# Fitting a minibinder to an acyl-CoA hydrolase

The starting design is a 70-residue minibinder with no reliably predicted position on its target, an acyl-CoA hydrolase from Bacillota. Every structure and binding outcome here comes from computational prediction rather than measurement.

Target sequence: MKNYETSKLIKSQDLNHHDTLFAGRLAEWIAEASFMGASDLYGKYGETDHLVAVEMHSMKYLGPSFNGDIIRFVSTGIQAGKTSLTVYTKALRNDTDVKIAECFVTFVCIDFDKQKIPHNIVIGEPETEEEKEIVEKFKKIRGK

Starting design: GEEEYLTITLSNDNQDLFFALLFSAVMEKKSEELREKYEEFREIYMETGEVPEEALEFFKENFGIKVIFQ

Structure prediction before any mutation:
């Protein structure tokens, strides 16, 4: 499965009153990173077609981060329907494997008239144990 | 069914998690008006350090979710 990676530097303006990253900011960054990962899979930057985020599933906040930390967002396309694409995004603190947040974000492809249109994105089978766990977690979220 | 608010309890130490929940809910609705309200409440919180009562009521009225801090 293909990954897309981006990063954000935490600055003082991003902190809450406890001097940790504002959780609302982190949610905004996760949505942004997920969009960039979906756009990379879609491959049609700057066209009239749009990917629109329609749902954020199972947002988890797993740990704090601080002024001067670099947060790496790793996004993985995990499922594609006819008009939809779901991306799993994890947020990692600095250059460690310490996960501070994760979320599933579902996008739909729409045209200029806001009508759903098919895409031709193909999501490969999960190969690693982590990929298999992520796919199974999302199936459980949808199946409930 | 019977009308009831879903109640979510957040820690007083993590009040900013309210905005993560609000952002996720607002994103699902795909409404510019609701998004503008999110940003307005975010700015108030970033300035004052407190979740405004209007934001709690907004979340309840528009999403059926009552948030309390403990």
């Amino acid at each position: 499965m293909k990954n897309y990676e981006t990063s954000k530097l935490i600055k003082s303006q991003d902190l809450n009153h406890h001097d940790t990253l504002f959780a609302g900011r982190l949610a905004e960054w996760i949505a942004e990173a997920s969009f960039m990962g979906a756009s990379d899979l879609y491959g049609k930057y700057g066209e009239t077609d749009h990917l629109v985020a329609v749902e954020m599933h199972s947002m988890k906040y797993l740990g704090p981060s601080f002024n001067g930390d670099i947060i790496r967002f790793v996004s993985t396309g995990i499922q594609a329907g006819k008009t939809s694409l779901t991306v799993y995004t994890k947020a990692l603190r600095n250059d460690t494997d310490v996960k501070i947040a994760e979320c599933f974000v579902t996008f739909v492809c729409i045209d200029f008239d806001k009508q759903k249109i098919p895409h031709n994105i193909v999501i490969g089978e999960p190969e690693t144990e982590e990929e298999k766990e992520i796919v199974e977690k999302f199936k459980k979220i949808r199946g409930k | 069914g019977e009308e009831e608010y879903l109640t979510i309890t957040l820690s007083n130490d993590n009040q900013d998690l309210f905005f993560a929940l609000l952002f996720s809910a607002v994103m699902e609705k795909k409404s510019e008006e609701l998004r503008e309200k999110y940003e307005e409440f975010r700015e108030i919180y970033m300035e004052t350090g407190e979740v405004p009562e209007e934001a709690l009521e907004f979340f309840k009225e528009n999403f059926g979710i009552k948030v309390i801090f403990q």

Each design adds substitutions to the best binder so far, called the working design, and is compared with it.

## 1. A20L/M46K

Q: What does A20L/M46K do to the starting design?

A: It comes out behind in the prediction. Leucine adds hydrophobic bulk to helix 1 and lysine adds positive charge to helix 2. Neither version docks reliably, so contacts cannot explain the loss.

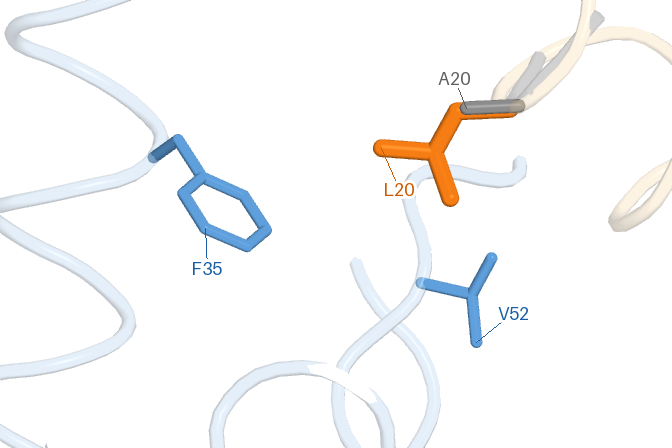
A20L near target F35 and V52, overlaid on the new pose, with the old side chain gray, the new one orange and target residues blue. Throughout, dashed lines are the polar contacts of just the one model drawn; the text follows the consensus of the predictions, so the two can differ.

## 2. L17Y/Y45W/T48Q

Q: How do the larger side chains of L17Y/Y45W/T48Q fare?

A: They are predicted to be harmful. Helix 1 gains an aromatic ring, and helix 2 a bigger ring and an amide, yet the binder's placement remains uncertain.

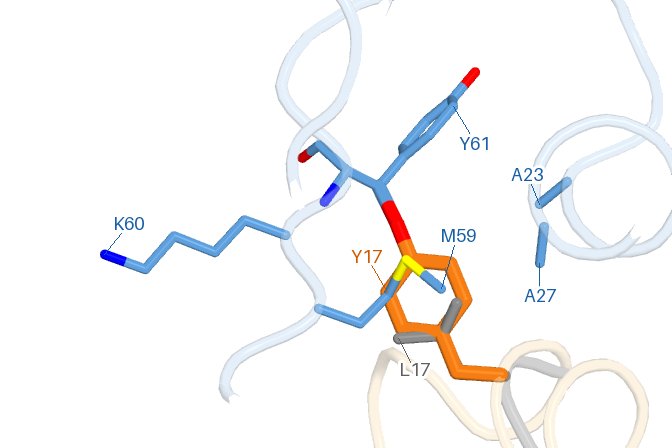
L17Y near target A23, A27, M59 and Y61.

## 3. L17A/M46E

Q: What follows from L17A/M46E?

A: The binder is less likely to bind, by the model. Both helices give up hydrophobic surface, but there is still no dependable interface in which to trace the effect.

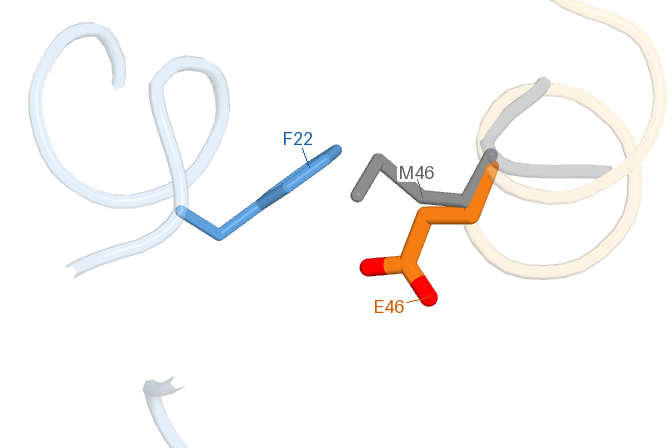
M46E beside target F22.

## 4. D16L/E28A

Q: Does removing two acids with D16L/E28A matter?

A: The design falls behind in the prediction. Helix 1 becomes less negative and more hydrophobic without settling on any clear site.

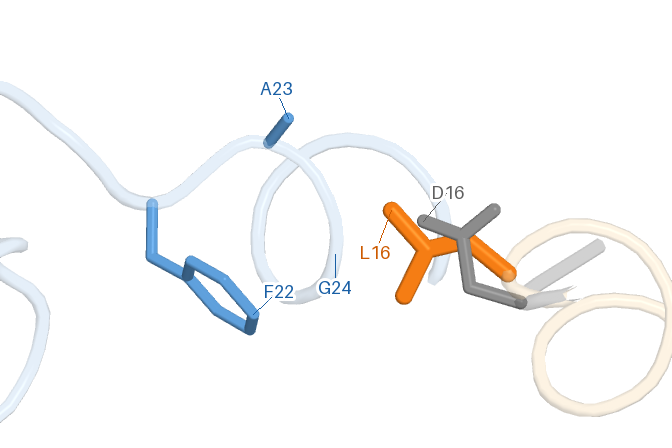
D16L near target F22, A23 and G24.

## 5. M27I/K30M/Y45I

Q: What is the effect of M27I/K30M/Y45I?

A: The combination is predicted to be harmful. Each helix receives a beta-branched isoleucine, and the loop between them loses a charge. Docking stays unresolved, and the starting sequence remains the working design.

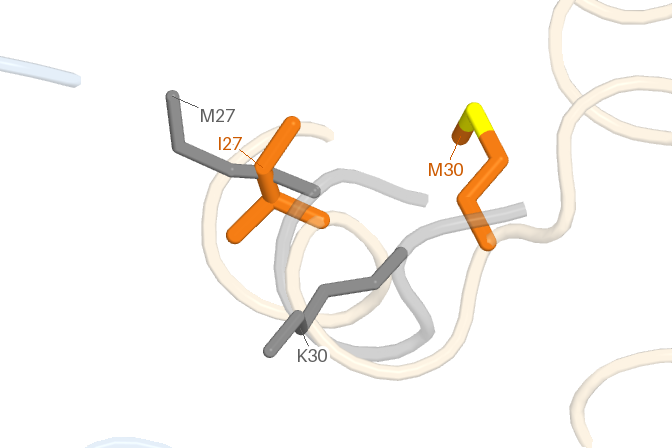
M27I and K30M, with no target residue close enough to draw.

## 6. S24Q/M27L

Q: How does helix 1 respond to S24Q/M27L?

A: This design comes out far ahead in the prediction and becomes the working design. The binder now has a well-defined position, with Q24 against target M56 and M59, and L27 against target A53 and M56.

The two positions lie about a helical turn apart and face the same target strand. Glutamine reaches farther than serine, and leucine is less flexible than methionine, which may suit this hydrophobic patch. Neither substitution is tested alone, so the credit belongs to the pair.

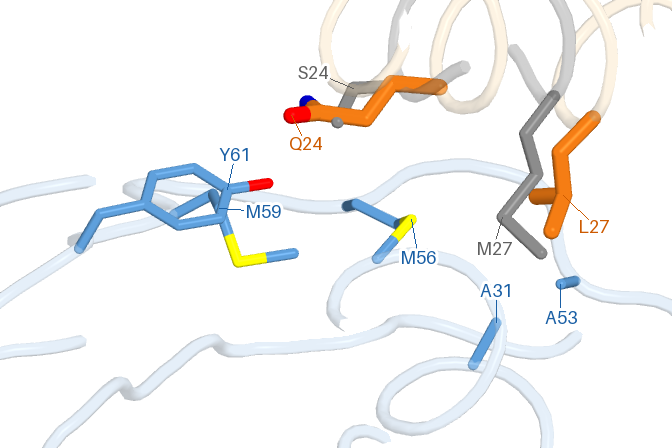
S24Q/M27L near target A53, M56 and M59.

## 7. D13Y/Q24F

Q: What happens when D13Y/Q24F introduces two rings?

A: Binding becomes far less likely, by the model. Binder D13, in a loop, only grazes target H18, whereas binder Q24 rests on target M56 and M59. The variant has no reliable placement. Phenylalanine often suits methionine neighbours, but it may be too bulky here, and D13Y could also contribute.

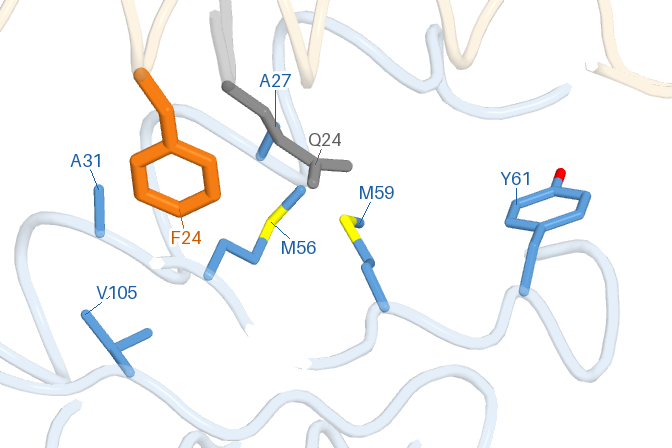
Q24F near target M56, M59 and Y61.

## 8. Y38W/R42K

Q: How does Y38W/R42K, which keeps an aromatic ring and a positive charge, compare?

A: It lands far behind in the prediction. On helix 2 of the working design, Y38 hydrogen-bonds to target E28. Binder R42 forms a salt bridge with the same glutamate and leans on target F22, despite the like charge of target R25 nearby.

With the substitutions, docking becomes uncertain. Tryptophan lacks the hydroxyl and lysine lacks the flat guanidinium group, so precise geometry probably matters.

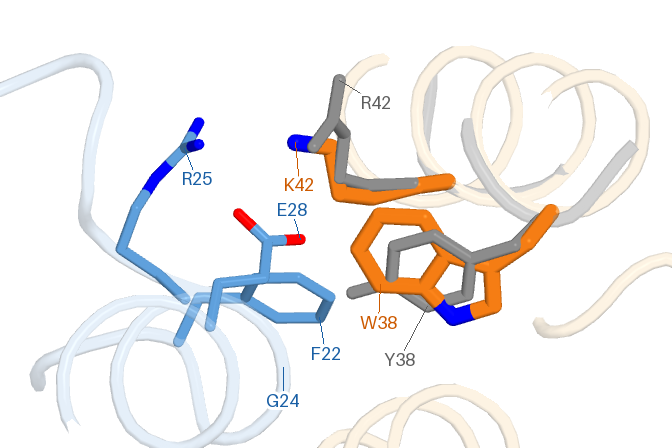
Y38W/R42K overlaid on the earlier pose, near target F22, R25 and E28.

## 9. F23K/R42H/T48K

Q: What does F23K/R42H/T48K bring?

A: It is predicted to be very harmful, and the defined pose disappears. Binder F23 in helix 1 covers target A27, E28, A31 and M56, a largely nonpolar patch where lysine would probably bury a charge. Histidine at 42, shorter and mostly neutral, is unlikely to keep the salt bridge to target E28. Binder T48 merely brushes target H17, so it has less to lose.

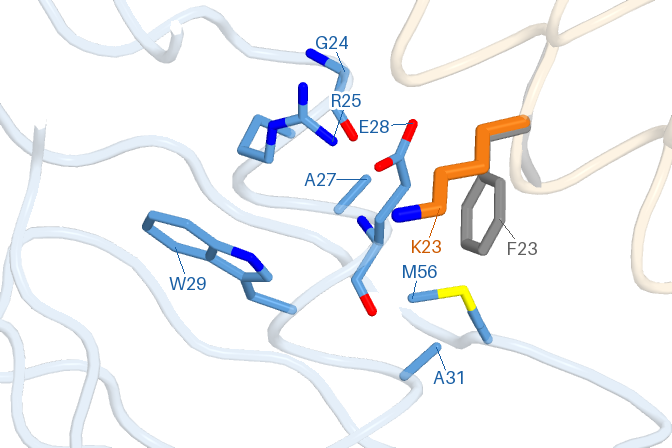
F23K overlaid on the earlier pose, near target A27, E28, A31 and M56.

## 10. Q24T/R42K

Q: Where does Q24T/R42K leave the binder?

A: Far behind in the prediction, and without a trustworthy pose. Threonine may be too short to reach target M56 and M59, while lysine may not span target F22 and E28 as arginine does. R42K again has a companion, so its own cost is unknown.

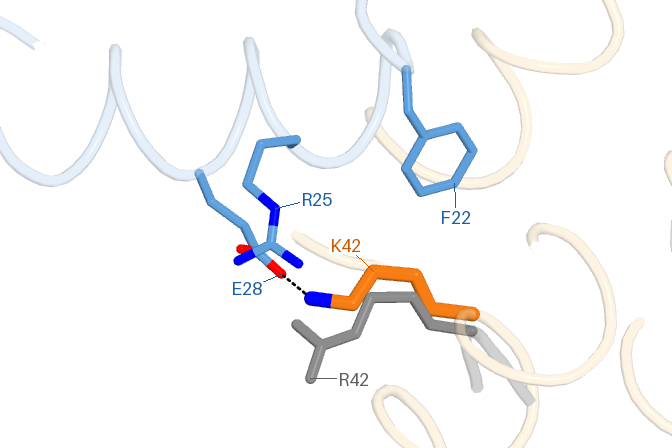
R42K near target F22, R25 and E28.

## 11. K30N/R35M

Q: What comes of removing two positive charges with K30N/R35M?

A: The binder is far more likely to bind, by the model, and both substitutions join the working design. In the loop, N30 touches target V52 just as K30 does. Position 35 in helix 2 has no lasting target contact as either residue.

The gain appears nearby, where the binder's own E28 now lies against target V54. The end of helix 1 may sit better along the strand, although contacts only partly explain so large a change.

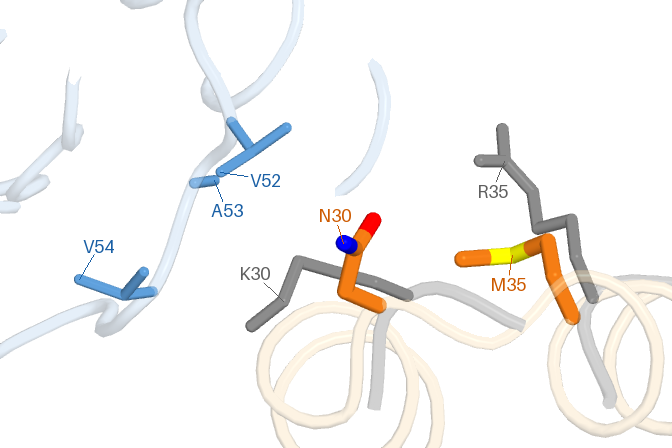
K30N/R35M with target V52, A53 and V54.

## 12. L27V/M46I

Q: How does L27V/M46I, exchanging hydrophobic residues, turn out?

A: The pair is predicted to be very harmful. Binder L27 fits against target A53 and M56, while binder M46 contacts target F22 and makes a backbone hydrogen bond to target H17. The variant cannot be placed reliably. Valine and isoleucine reach less far and branch near the backbone, which may disturb both packing and helix shape.

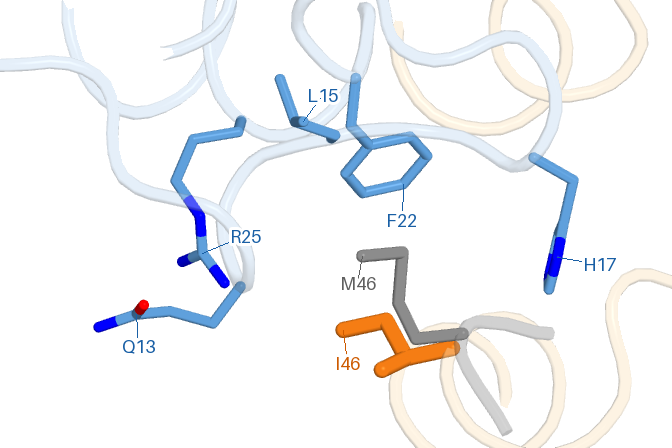
M46I near target H17, F22 and R25.

## 13. A20K/Q24V

Q: What does the model make of A20K/Q24V?

A: It finds the design far less likely to bind and gives it no settled position. Binder A20 nestles against target A23 and Y61, where a long, charged lysine probably fits poorly. In the current working design, Q24 also hydrogen-bonds to the backbone of target M56, which valine's side chain cannot do.

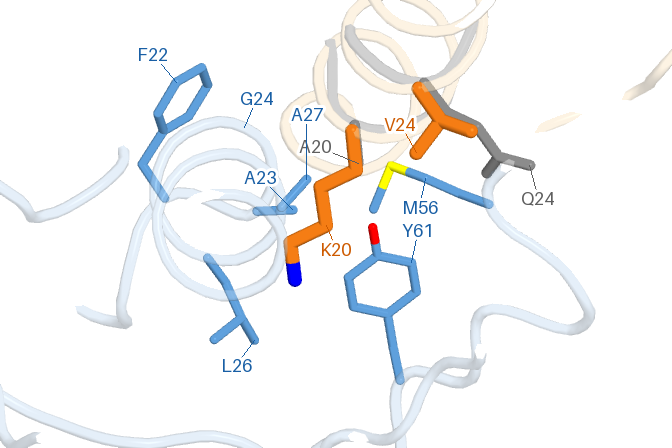
A20K/Q24V overlaid on the earlier pose, near target A23, M56 and Y61.

## 14. F23Y/R42F

Q: Does F23Y/R42F change the outlook?

A: It comes out far behind in the prediction, with docking unresolved. Tyrosine adds a hydroxyl where binder F23 meets target A27, E28 and A31, possibly crowding the patch. Phenylalanine at 42 could in principle contact target F22, but cannot form a salt bridge with target E28. Either substitution may be responsible.

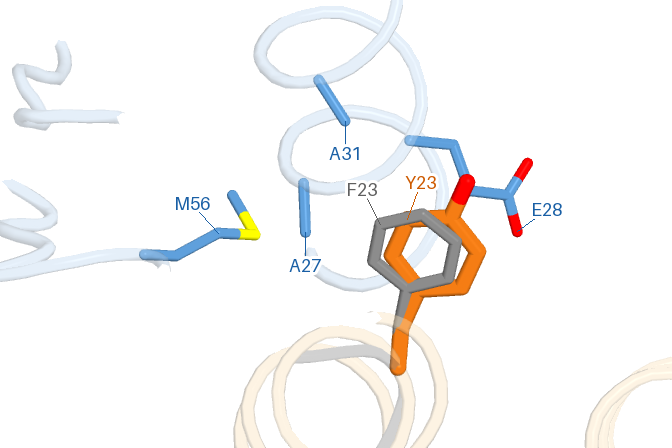
F23Y overlaid on the earlier pose, near target A27, E28, A31 and M56.

## 15. Y38P/R42Y

Q: What happens with Y38P/R42Y in helix 2?

A: Binding is far less likely, by the model, and the binder adopts a different pose. Both positions lose their hold on target E28: P38 has no stable target contact, and Y42 lies against target A23 and Y61 instead. Proline may also distort the helix.

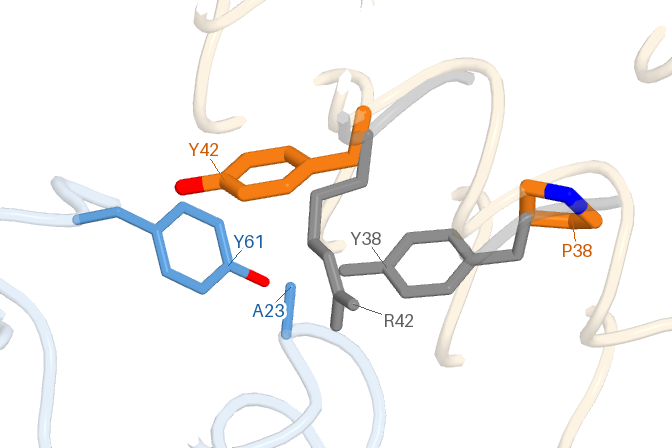
Y38P/R42Y overlaid on the new pose, with target A23 and Y61.

## 16. D16F/A20S/R42M

Q: How does D16F/A20S/R42M perform?

A: It is predicted to be very harmful and leaves no dependable interface. Binder D16 lies against target N16, F22 and A23, hydrogen-bonding to N16 and the A23 backbone. A phenylalanine side chain cannot supply those bonds. Serine brings polarity to the snug site at binder position 20, and methionine removes the charge that pairs with target E28. All three could contribute.

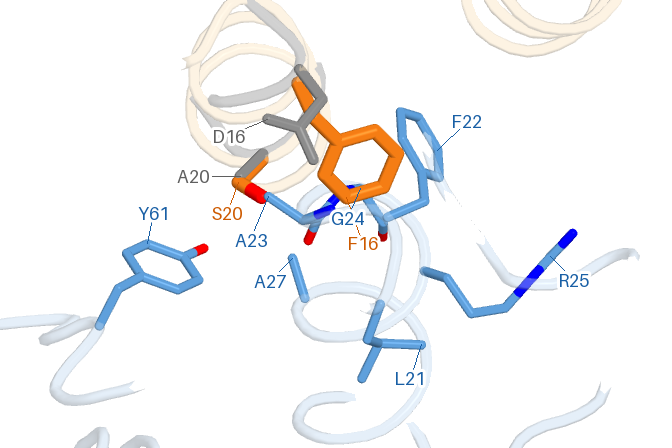
D16F and A20S overlaid on the earlier pose, near target F22, A23 and Y61.

## 17. T9V/V26A/E43D

Q: What results from T9V/V26A/E43D?

A: The design comes out ahead in the prediction and becomes the working design. None of these positions holds a steady target contact before or after, so contacts do not explain the gain. Valine suits a strand such as the one holding position 9, and alanine at 26 suits helix 1. An effect on the fold is plausible, but their roles cannot be separated from that of the shorter acid in helix 2.

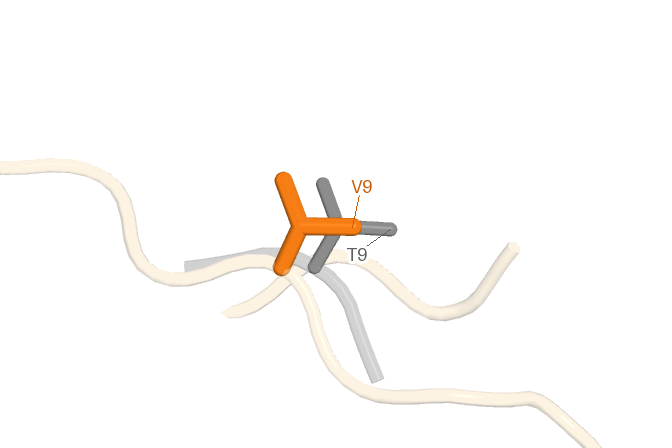
T9V, with no target residue close enough to draw.

## 18. A20Y/E28I

Q: What does A20Y/E28I do in the binder's first helix?

A: It is predicted to be very harmful. Y20 keeps contact with target A23 and reaches A27 and M59, but loses Y61. Binder L17 also parts from target A23, suggesting that the ring displaces the helix. Binder I28 still touches target V54 and E55, but lacks glutamate's hydrogen bond to the target M56 backbone.

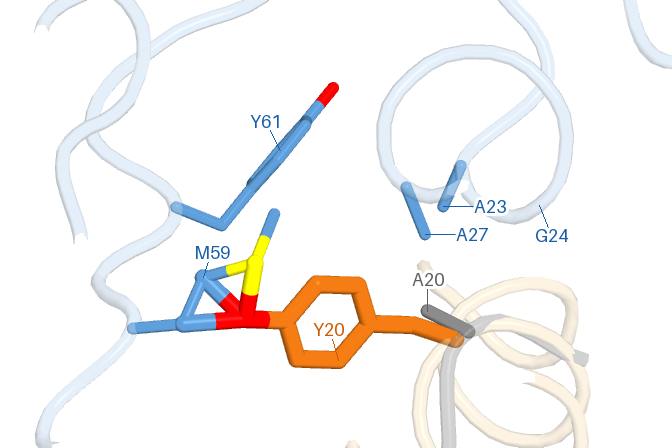
A20Y near target A23, A27, M59 and Y61.

## What the predictions favor

The best design overall is design 17, which carries T9V/S24Q/V26A/M27L/K30N/R35M/E43D. It comes out far ahead of the start in the prediction and has a confidently modelled interface.

Final sequence: GEEEYLTIVLSNDNQDLFFALLFQAALEKNSEELMEKYEEFRDIYMETGEVPEEALEFFKENFGIKVIFQ

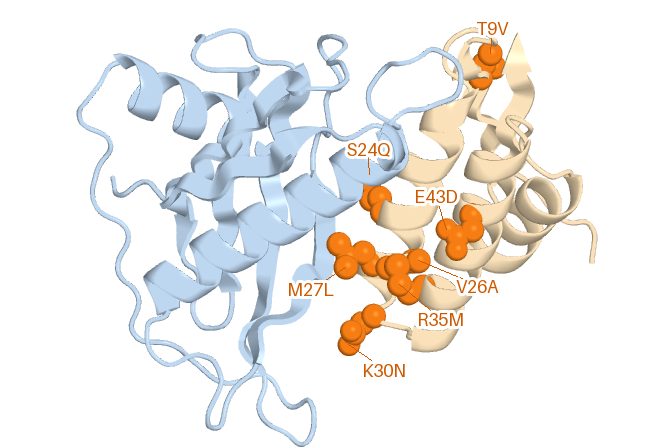
The final complex, with the target pale blue, the binder pale orange and side chains that differ from the start as orange spheres.

The predictions favor a first helix that combines close hydrophobic packing with a few hydrogen bonds. Binder L17, F19 and a small A20 cover the patch formed by target F22, A23 and Y61, while binder F23 lays a nonpolar ring on target A27, E28 and A31. Binder D16 supplies hydrogen bonds to target N16 and A23. Along the target's V52–M56 strand, the favored binder residues are leucine at 27, asparagine at 30, and the long, polar Q24 and E28, which bond to the target backbone.

On helix 2, the predictions favor Y38's hydroxyl and R42's guanidinium facing target E28. Binder Y45 and M46 offer hydrophobic surface to target F22 and, with G49, make backbone hydrogen bonds to target H17.

The substitutions to avoid appear to be bulk or polarity at 20, polar groups at 23, rings or beta-branched residues at 24, beta-branching at 27 and 46, and loss of the polar partners at 16, 28, 38 and 42. Every design changes several residues together, so these preferences are inferences about predicted binding.